The target is an alkyl sulfatase dimerisation domain-containing protein from the PVC group.

Target sequence: MEPLAPSESGPGAVAEIFTEASRDRMTAARKALAYLQAQSEPQTLIDAARRLVFLKGDDPHDYKFSSAVLEDYYHVSPAWRDRYLAASLFLLPGAGDRDNDLVKRARAAFQA

Starting minibinder: MRLRERLREFLKALAELLEEVREEIDHMIRMFDSWADSEDEDDSEDSGYDGTFGQLRQFVLYVLNRRQ

Predicted complex (target, then binder):
């Protein structure tokens, strides 16, 4: 996996990464890798991922596996943690994915 | 894309990073595929699926923490 610099920086790069995750997961992973290698704080990426798991996850294992992977980032050695988290873009939901049924029902109730 | 397909792709990406344990990861992918084919099975299948993921998680952490 070769890094690929996102077009945006900071929070914009994170938004770009998760938008790409719904289109081309390898490209999203490569952008995440470049982002993580350039940043000392992965928290913005991890927080965005957790938000999307809540909005898009539709299987109990989505929550369990995604949560485990995002927590395990902090338990992986510094030499490998960025590549591990970048690879997790194949597991994590993208920003363009459909909202889960719970979120859809909640949004409909508030609009009505 | 369904969770099992995403998990399979994640494991393939890990196998490329971790070539030395590729065969073990490929074995685990086959185990997940076997259980995923029985998605409408009872709770015992669900427990085996969780157990296999737990074993994978521990193994991956072990390998990644030994590498420089």
């Amino acid at each position: 996996m070769e890094p690929l610099a996102p077009s945006e920086s900071g929070p914009g790069a994170v938004a770009e990464i998760f938008t790409e995750a719904s289109r081309d997961r390898m490209t999203a992973a490569r952008k995440a890798l470049a982002y993580l290698q350039a940043q000392s704080e992965p928290q913005t990426l991890i927080d965005a991922a957790r938000r999307l798991v809540f909005l898009k996850g539709d299987d109990p294992h989505d929550y369990k596996f995604s949560s485990a992977v995002l927590e395990d980032y902090y338990h992986v050695s510094p030499a490998w943690r960025d590549r591990y988290l970048a690879a997790s873009l194949f597991l994590l939901p993208g920003a363009g994915d459909r909202d889960n049924d719970l979120v859809k029902r909640a949004r409909a109730a508030f609009q009505a | 894309m369904r969770l099992r397909e995403r998990l399979r792709e994640f494991l393939k990406a890990l196998a490329e990073l971790l070539e030395e344990v590729r065969e073990e990861i490929d074995h685990m992918i086959r185990m997940f595929d076997s259980w995923a084919d029985s998605e409408d099975e009872d709770d015992s299948e669900d427990s085996g699926y969780d157990g296999t993921f737990g074993q994978l998680r521990q193994f991956v952490l072990y390998v990644l923490n030994r590498r420089q």

All structures and outcomes here come from computational prediction and may differ from real binding.

## Variant 1: A13P

The binder's Ala13, in helix 1, rests against the target's Phe90. With proline in its place, the design is expected to be a weaker binder than the starting minibinder, which remains the running best. No reliable bound arrangement emerges, perhaps because proline distorts the helix at a point where it must lie close to the target.

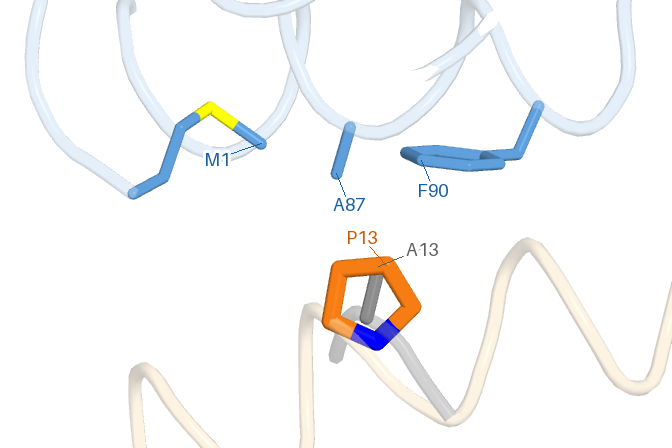
A13P near target Met1, Ala87 and Phe90, with the old side chain in gray, the new one in orange and target residues in blue. Each close-up shows one of several predicted models, with close polar atoms joined by dashes; the text counts only contacts that most of the models share.

## Variant 2: L14I

Leu14 of the binder's first helix lies against target Tyr84 and Ala87. Isoleucine scores level with the running best and is not kept. It retains Tyr84 but loses Ala87, suggesting that a hydrophobic side chain of the same size can serve without both contacts.

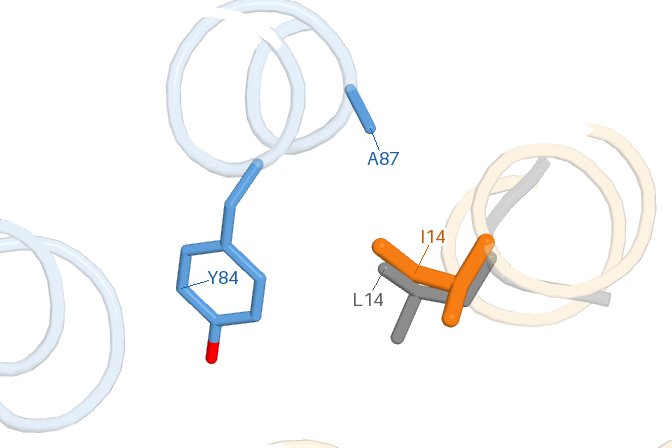
L14I beside target Tyr84 and Ala87.

## Variant 3: R6K + E9G + L18M

In helix 1, binder Arg6 forms a salt bridge with target Asp62, contacts Leu91 and hydrogen-bonds to its backbone, while binder Glu9 leans on target Phe90. The binder's loop residue Leu18 has no consistent partner. Together the edits are predicted to improve binding greatly, and all three enter the running best.

Lys6 keeps only the salt bridge and Gly9 merely grazes Phe90, but Met18 now meets target Trp80, Arg83 and Tyr84. Nearby, binder Glu16 engages target Met1 and Met26, and binder Leu17 gains a backbone hydrogen bond to target Arg83, although some packing on target Phe65 and Val69 is lost. Flexible methionine may extend the interface into the loop, but no edit can be credited alone.

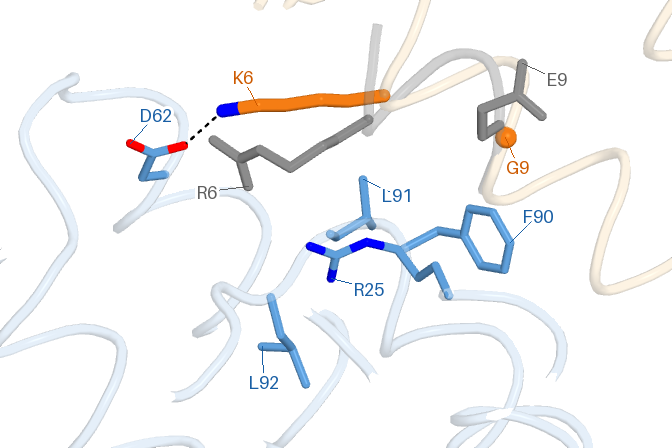
R6K + E9G near target Asp62, Phe90 and Leu91.

## Variant 4: L3M + L56I

Binder Leu3, early in helix 1, touches target His61, whereas Leu56 in helix 3 has no lasting contact. The pair is computed to be favorable and is carried forward. Met3 reaches target Phe65 as well as His61, and Ile56 stays off the interface. Methionine's longer reach is a plausible explanation, though the edits are not separated and contacts also shift at the end of helix 3.

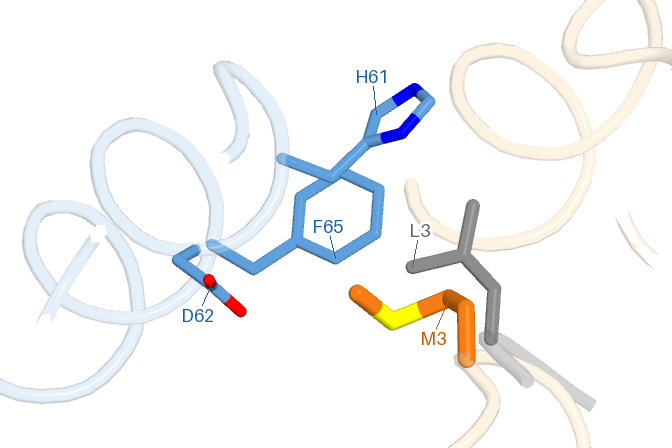
L3M beside target His61, Asp62 and Phe65.

## Variant 5: K6R + E20Q

Binder Lys6 pairs with target Asp62, and Glu20, in the binder's loop, lies on target Trp80 and forms a salt bridge with Arg83. This variant scores below the running best and is set aside. Arg6 holds Asp62 and recovers its hydrogen bond to the Leu91 backbone, while neutral Gln20 keeps Trp80 but gives up the salt bridge. That lost charge pair is the likelier cost, though either edit could contribute.

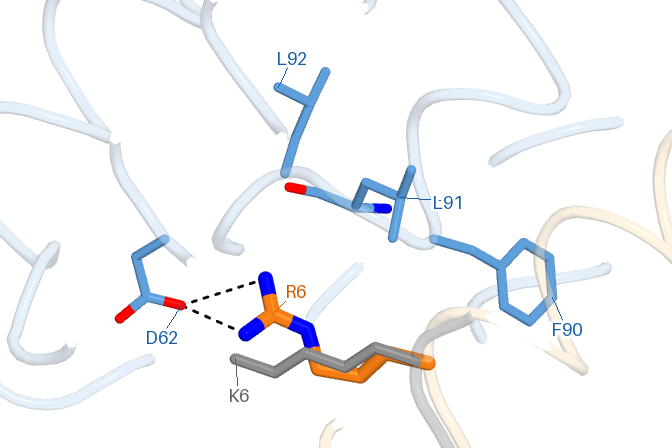
K6R near target Asp62, Phe90 and Leu91.

## Variant 6: E20R + R57M

Both binder residues form salt bridges: Glu20 with target Arg83, and Arg57, in helix 3, with target Asp72. They also touch target Trp80 and Ala68, respectively. The variant is expected to be a much weaker binder and is dropped. The model cannot place it confidently, possibly because one edit sets a positive charge against Arg83 while the other deprives Asp72 of its partner.

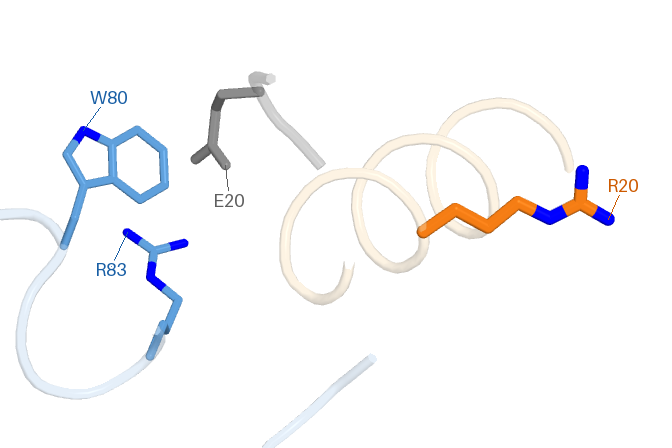
E20R near target Trp80 and Arg83, with the variant overlaid on the earlier design's pose.

## Variant 7: Y49R

The binder's Tyr49, in helix 3, only brushes target His61 and Phe65. Arginine here is predicted to impair binding severely, so tyrosine stays. Arg49 does contact Phe65, but binder Phe53, one turn along, loses target Ala68 and Val69. A charged side chain beside this hydrophobic patch may unsettle how the helix sits.

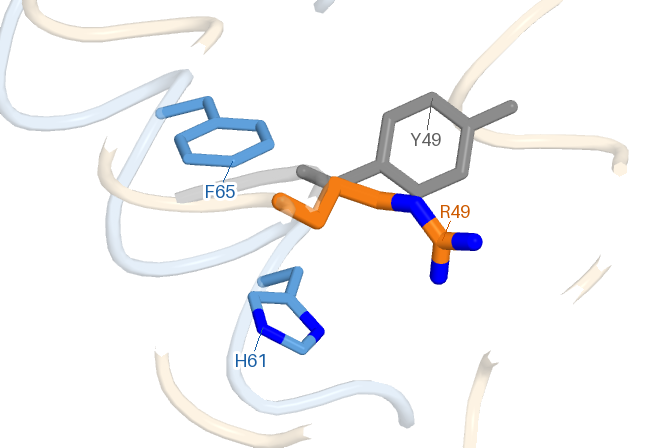
Y49R beside target His61 and Phe65.

## Variant 8: L14F

Phenylalanine replaces binder Leu14, which contacts target Tyr84 and Ala87. The edit is computed to be strongly unfavorable and is discarded. Phe14 keeps both partners, yet the backbone hydrogen bonds from binder Leu17 to target Arg83 and from binder Leu64 to target Ser77 disappear, and binder Arg67 moves onto target Trp80. Since isoleucine is tolerated, the ring's bulk probably displaces its neighbors.

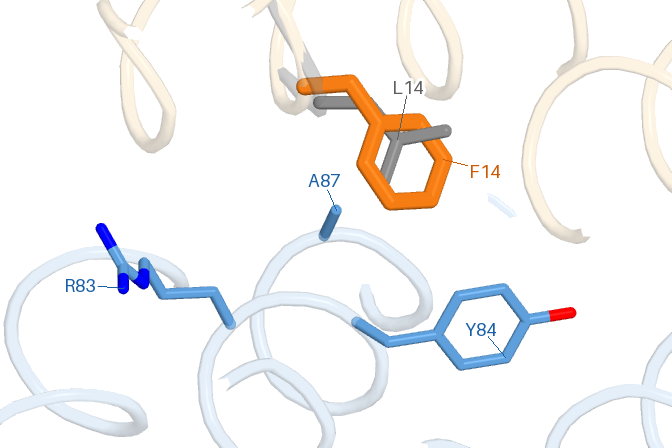
L14F among target Arg83, Tyr84 and Ala87.

## Variant 9: V63D

Val63, late in the binder's helix 3, makes no persistent contact with the target. Aspartate is expected to help, and this variant becomes the running best. Asp63 also has no partner. Elsewhere, binder Ala13 gains target Met26, binder Tyr49 settles on target Phe65, and binder Glu19 hydrogen-bonds to the backbone of target Met1, while binder Leu64 loses target Val76 and Ser77. The effect appears indirect, and the contacts do not reveal its cause.

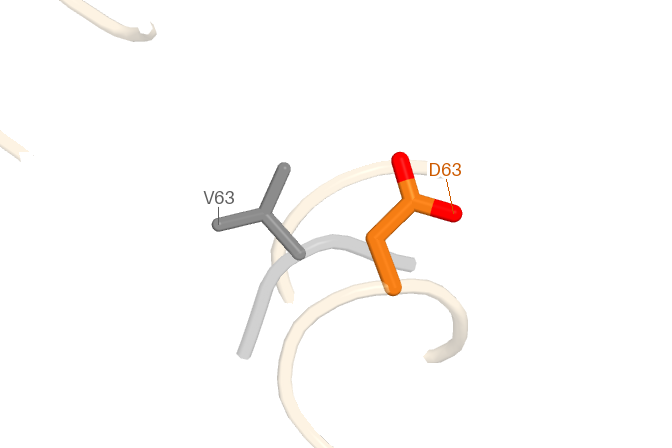
V63D, with no target residue near enough to be drawn.

## Variant 10: K12V

Binder Lys12, in helix 1, has no regular target partner. Valine leaves predicted binding essentially unchanged and is not adopted. It only skims target Met26, so the position seems peripheral.

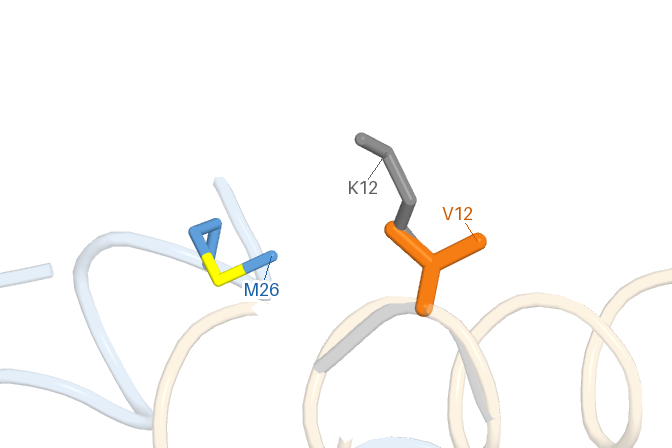
K12V near target Met26.

## Variant 11: F53L + L64W

In the binder's helix 3, Phe53 covers target Phe65, Ala68 and Val69, and Leu64 touches target Trp80. The variant scores far below the running best, which stands. Leu53 reaches only Phe65, and Trp64 adds no partner beyond Trp80; binder Ala13 and Glu16 also lose packing in the target's Met1 and Met26 region. Leucine may underfill the space left by the ring, although the bulky tryptophan could share responsibility.

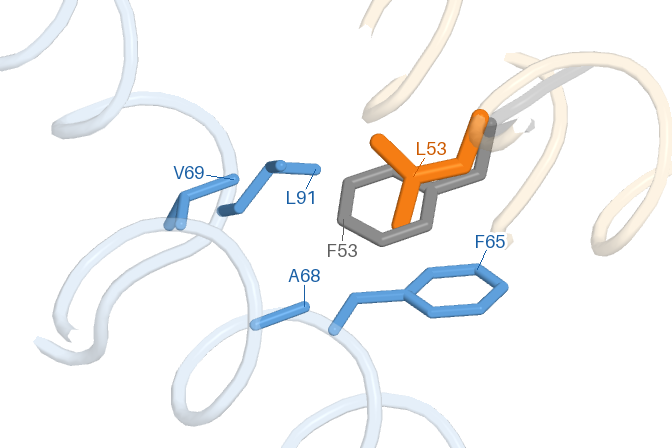
F53L beside target Phe65, Ala68 and Val69.

## Variant 12: F10R + L64G

Binder Phe10, in helix 1, nestles among target Val69, Tyr84, Ala87, Ser88 and Leu91, while binder Leu64 rests on target Trp80. These edits are expected to hurt badly and are not retained. No dependable complex is predicted. Arginine would bring charge into a mostly nonpolar pocket, and glycine would remove packing and loosen helix 3, so either could be the cause.

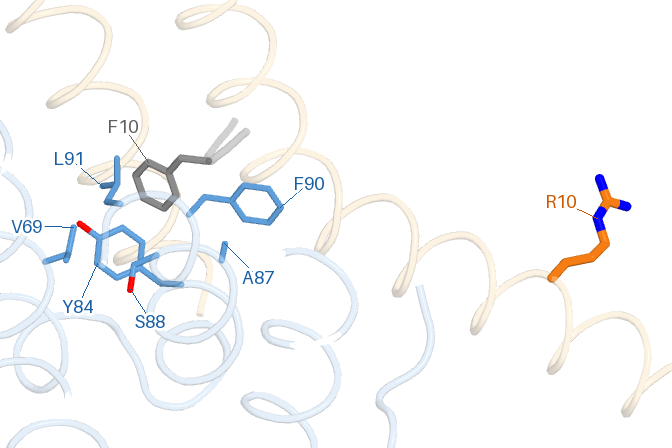
F10R among target Val69, Tyr84, Ala87 and Leu91, superimposed on the earlier design's pose.

## Variant 13: A13K

Binder Ala13 now sits against target Met26, Ala87 and Phe90. Lysine is computed to be highly unfavorable, and alanine remains. The binder's placement becomes uncertain, as might be expected if this close, nonpolar site has little room for a long, charged side chain.

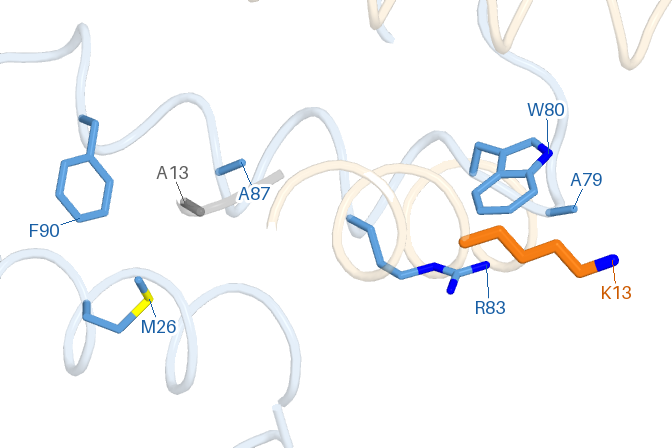
A13K near target Met26, Ala87 and Phe90, overlaid on the earlier design's pose.

## Variant 14: F10L

Leucine alone replaces binder Phe10 in the pocket bounded by target Val69, Tyr84, Ala87, Ser88 and Leu91. The design is expected to be a far weaker binder and is not kept. It has no well-defined docking position, which suggests that the pocket needs the size and flat shape of the ring as well as its hydrophobicity.

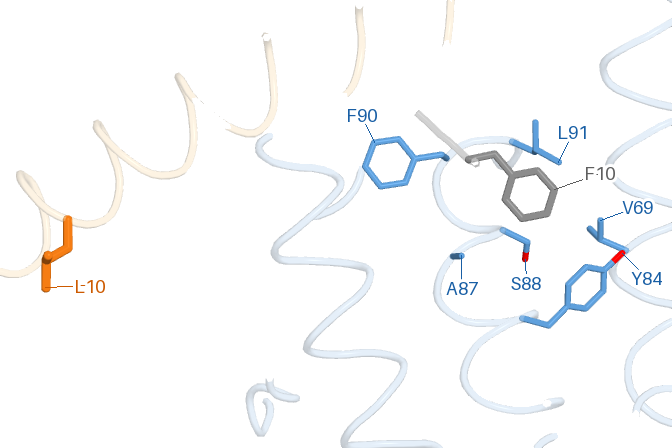
F10L among target Val69, Tyr84, Ala87 and Leu91, superimposed on the earlier design's pose.

## Variant 15: F10L + D46A + N65Q

The same pocket edit is joined by two in the binder's helix 3, where Asp46 touches target His61 and Asn65 hydrogen-bonds to the backbone of target Ser77. The combination scores far below the running best and is dropped. Again the complex is uncertain. F10L does as much by itself, so little can be learned about the other two edits.

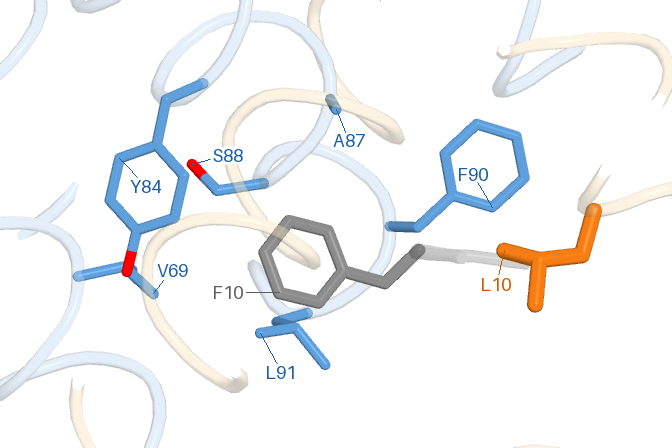
F10L near target Tyr84, Ser88 and Leu91, with this variant placed on the earlier design's pose.

## Variant 16: F10M

Methionine takes the place of binder Phe10 and its contacts around target Val69, Tyr84 and Leu91. It is predicted to impair binding sharply, and phenylalanine stays. The model finds no convincing fit; like leucine, a flexible hydrophobic chain apparently cannot stand in for the aromatic ring.

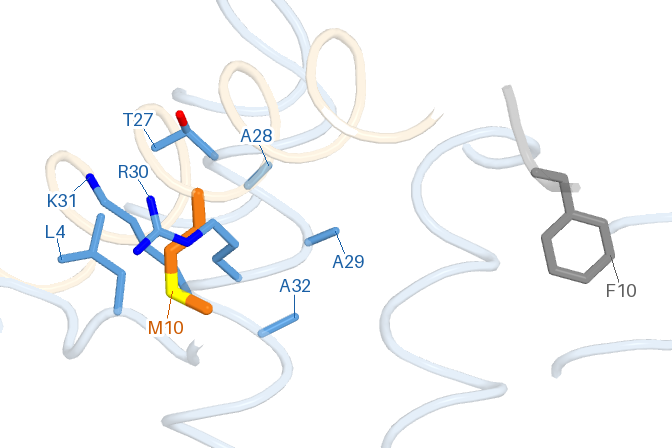
F10M overlaid on the earlier design's pose, with target Leu4 and Thr27 through Ala32 drawn.

## Variant 17: E16L + E19P + Q58R

Binder Glu16, in helix 1, contacts target Met1 and Met26 and shares a backbone-to-backbone hydrogen bond with Met1. Binder Glu19, in the loop, also bonds to the Met1 backbone, while Gln58 in helix 3 has no stable partner. The variant scores about the same as the running best and is not carried forward.

Leu16 preserves Glu16's contacts, which evidently need no charge. Pro19 loses the hydrogen bond and barely reaches target Arg83, and Arg58 finds no partner. These positions seem permissive, although opposing effects could cancel.

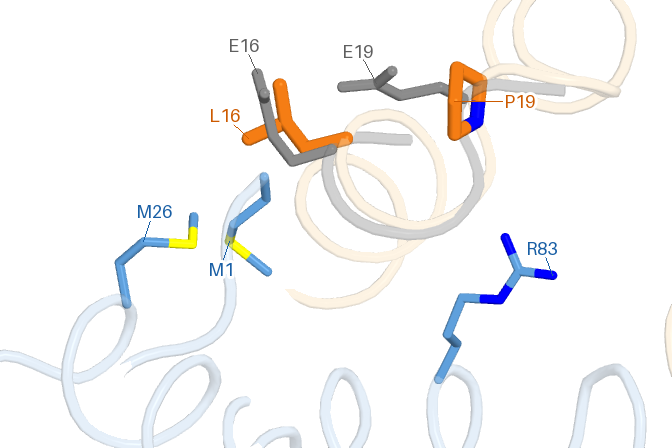
E16L + E19P near target Met1, Met26 and Arg83.

## Variant 18: M3L + L17K

Binder Met3 touches target His61 and Phe65. At the other end of helix 1, binder Leu17 lies against target Met1, Arg83, Ala86 and Ala87, with a backbone hydrogen bond to Arg83. The edits are expected to hurt greatly and are discarded. No trustworthy bound structure results. Earlier designs dock with Leu3, so suspicion falls mainly on Lys17, which would put a positive charge among nonpolar residues and next to Arg83.

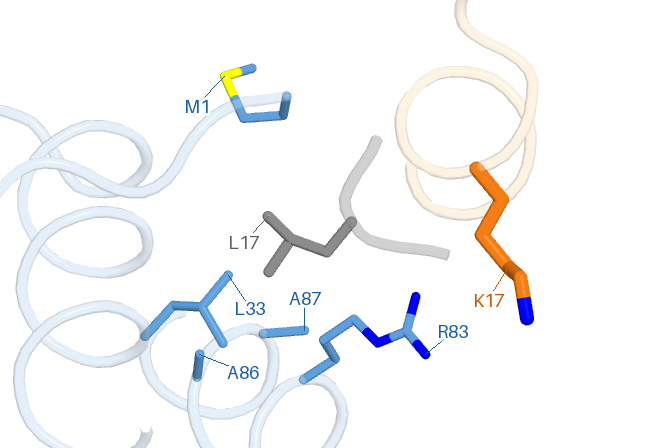
L17K near target Met1, Arg83, Ala86 and Ala87, superimposed on the earlier design's pose.

## Variant 19: A13Q + E20Q

Binder Ala13 fits against target Met26, Ala87 and Phe90, and binder Glu20 contacts target Trp80 and pairs with Arg83. The double edit is computed to be very unfavorable, leaving the running best unchanged. Its position on the target is unresolved. Variant 5 still docks with Gln20, so crowding by Gln13 is the likelier cause, perhaps compounded by the missing salt bridge.

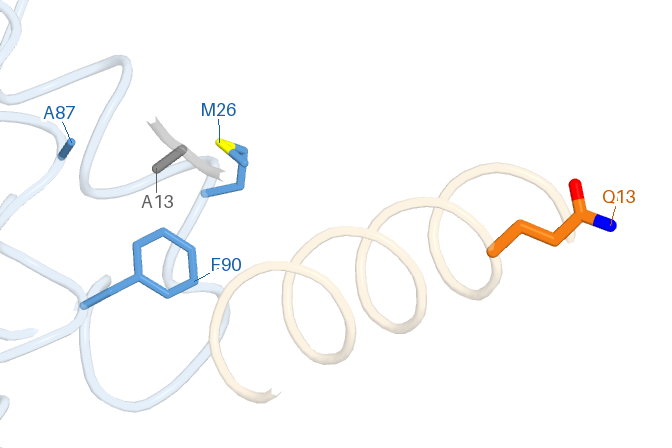
A13Q near target Met26, Ala87 and Phe90, overlaid on the earlier design's pose.

## The overall best and what the target favors

The best design is variant 9, carrying L3M + R6K + E9G + L18M + L56I + V63D. It is expected to be a much stronger binder than the starting design, and its interface is predicted with confidence.

Final sequence: MRMREKLRGFLKALAELMEEVREEIDHMIRMFDSWADSEDEDDSEDSGYDGTFGQIRQFVLYDLNRRQ

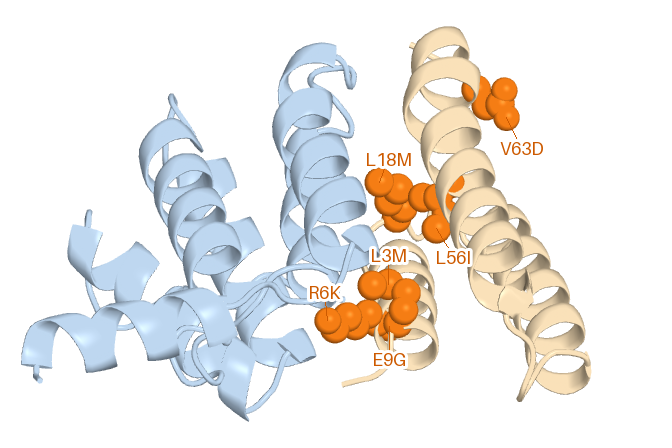
The whole final complex, with the target in pale blue, the binder in pale orange and side chains that differ from the start as orange spheres.

The predictions favor a closely fitted hydrophobic face on the binder's helix 1. Position 10 calls for phenylalanine in the target pocket around Val69, Tyr84 and Leu91, position 13 for a small residue such as alanine, and position 14 for leucine or isoleucine. Evidence from combined edits also supports binder Leu17 against target Ala86 and Ala87, Met18 against target Trp80 and Tyr84, and Met3 against target Phe65. On helix 3, aromatic residues at 49 and 53 appear to suit the target's Phe65 patch, and aspartate is preferred to valine at 63 despite making no direct contact.

Around this core, the favored design matches the target's charges: binder Lys6 with Asp62, Glu20 with Arg83, Asp50 with Lys64, and Arg57 with Asp72, although none of these pairs is tested alone. Binder positions 12, 16, 19 and 58 appear more forgiving. The predictions argue against replacing the ring at 10 with an aliphatic or charged side chain, placing proline or a long residue at 13, enlarging 14 to phenylalanine, introducing positive charge at 49 and probably at 17, and giving up the salt bridges at 20 and 57.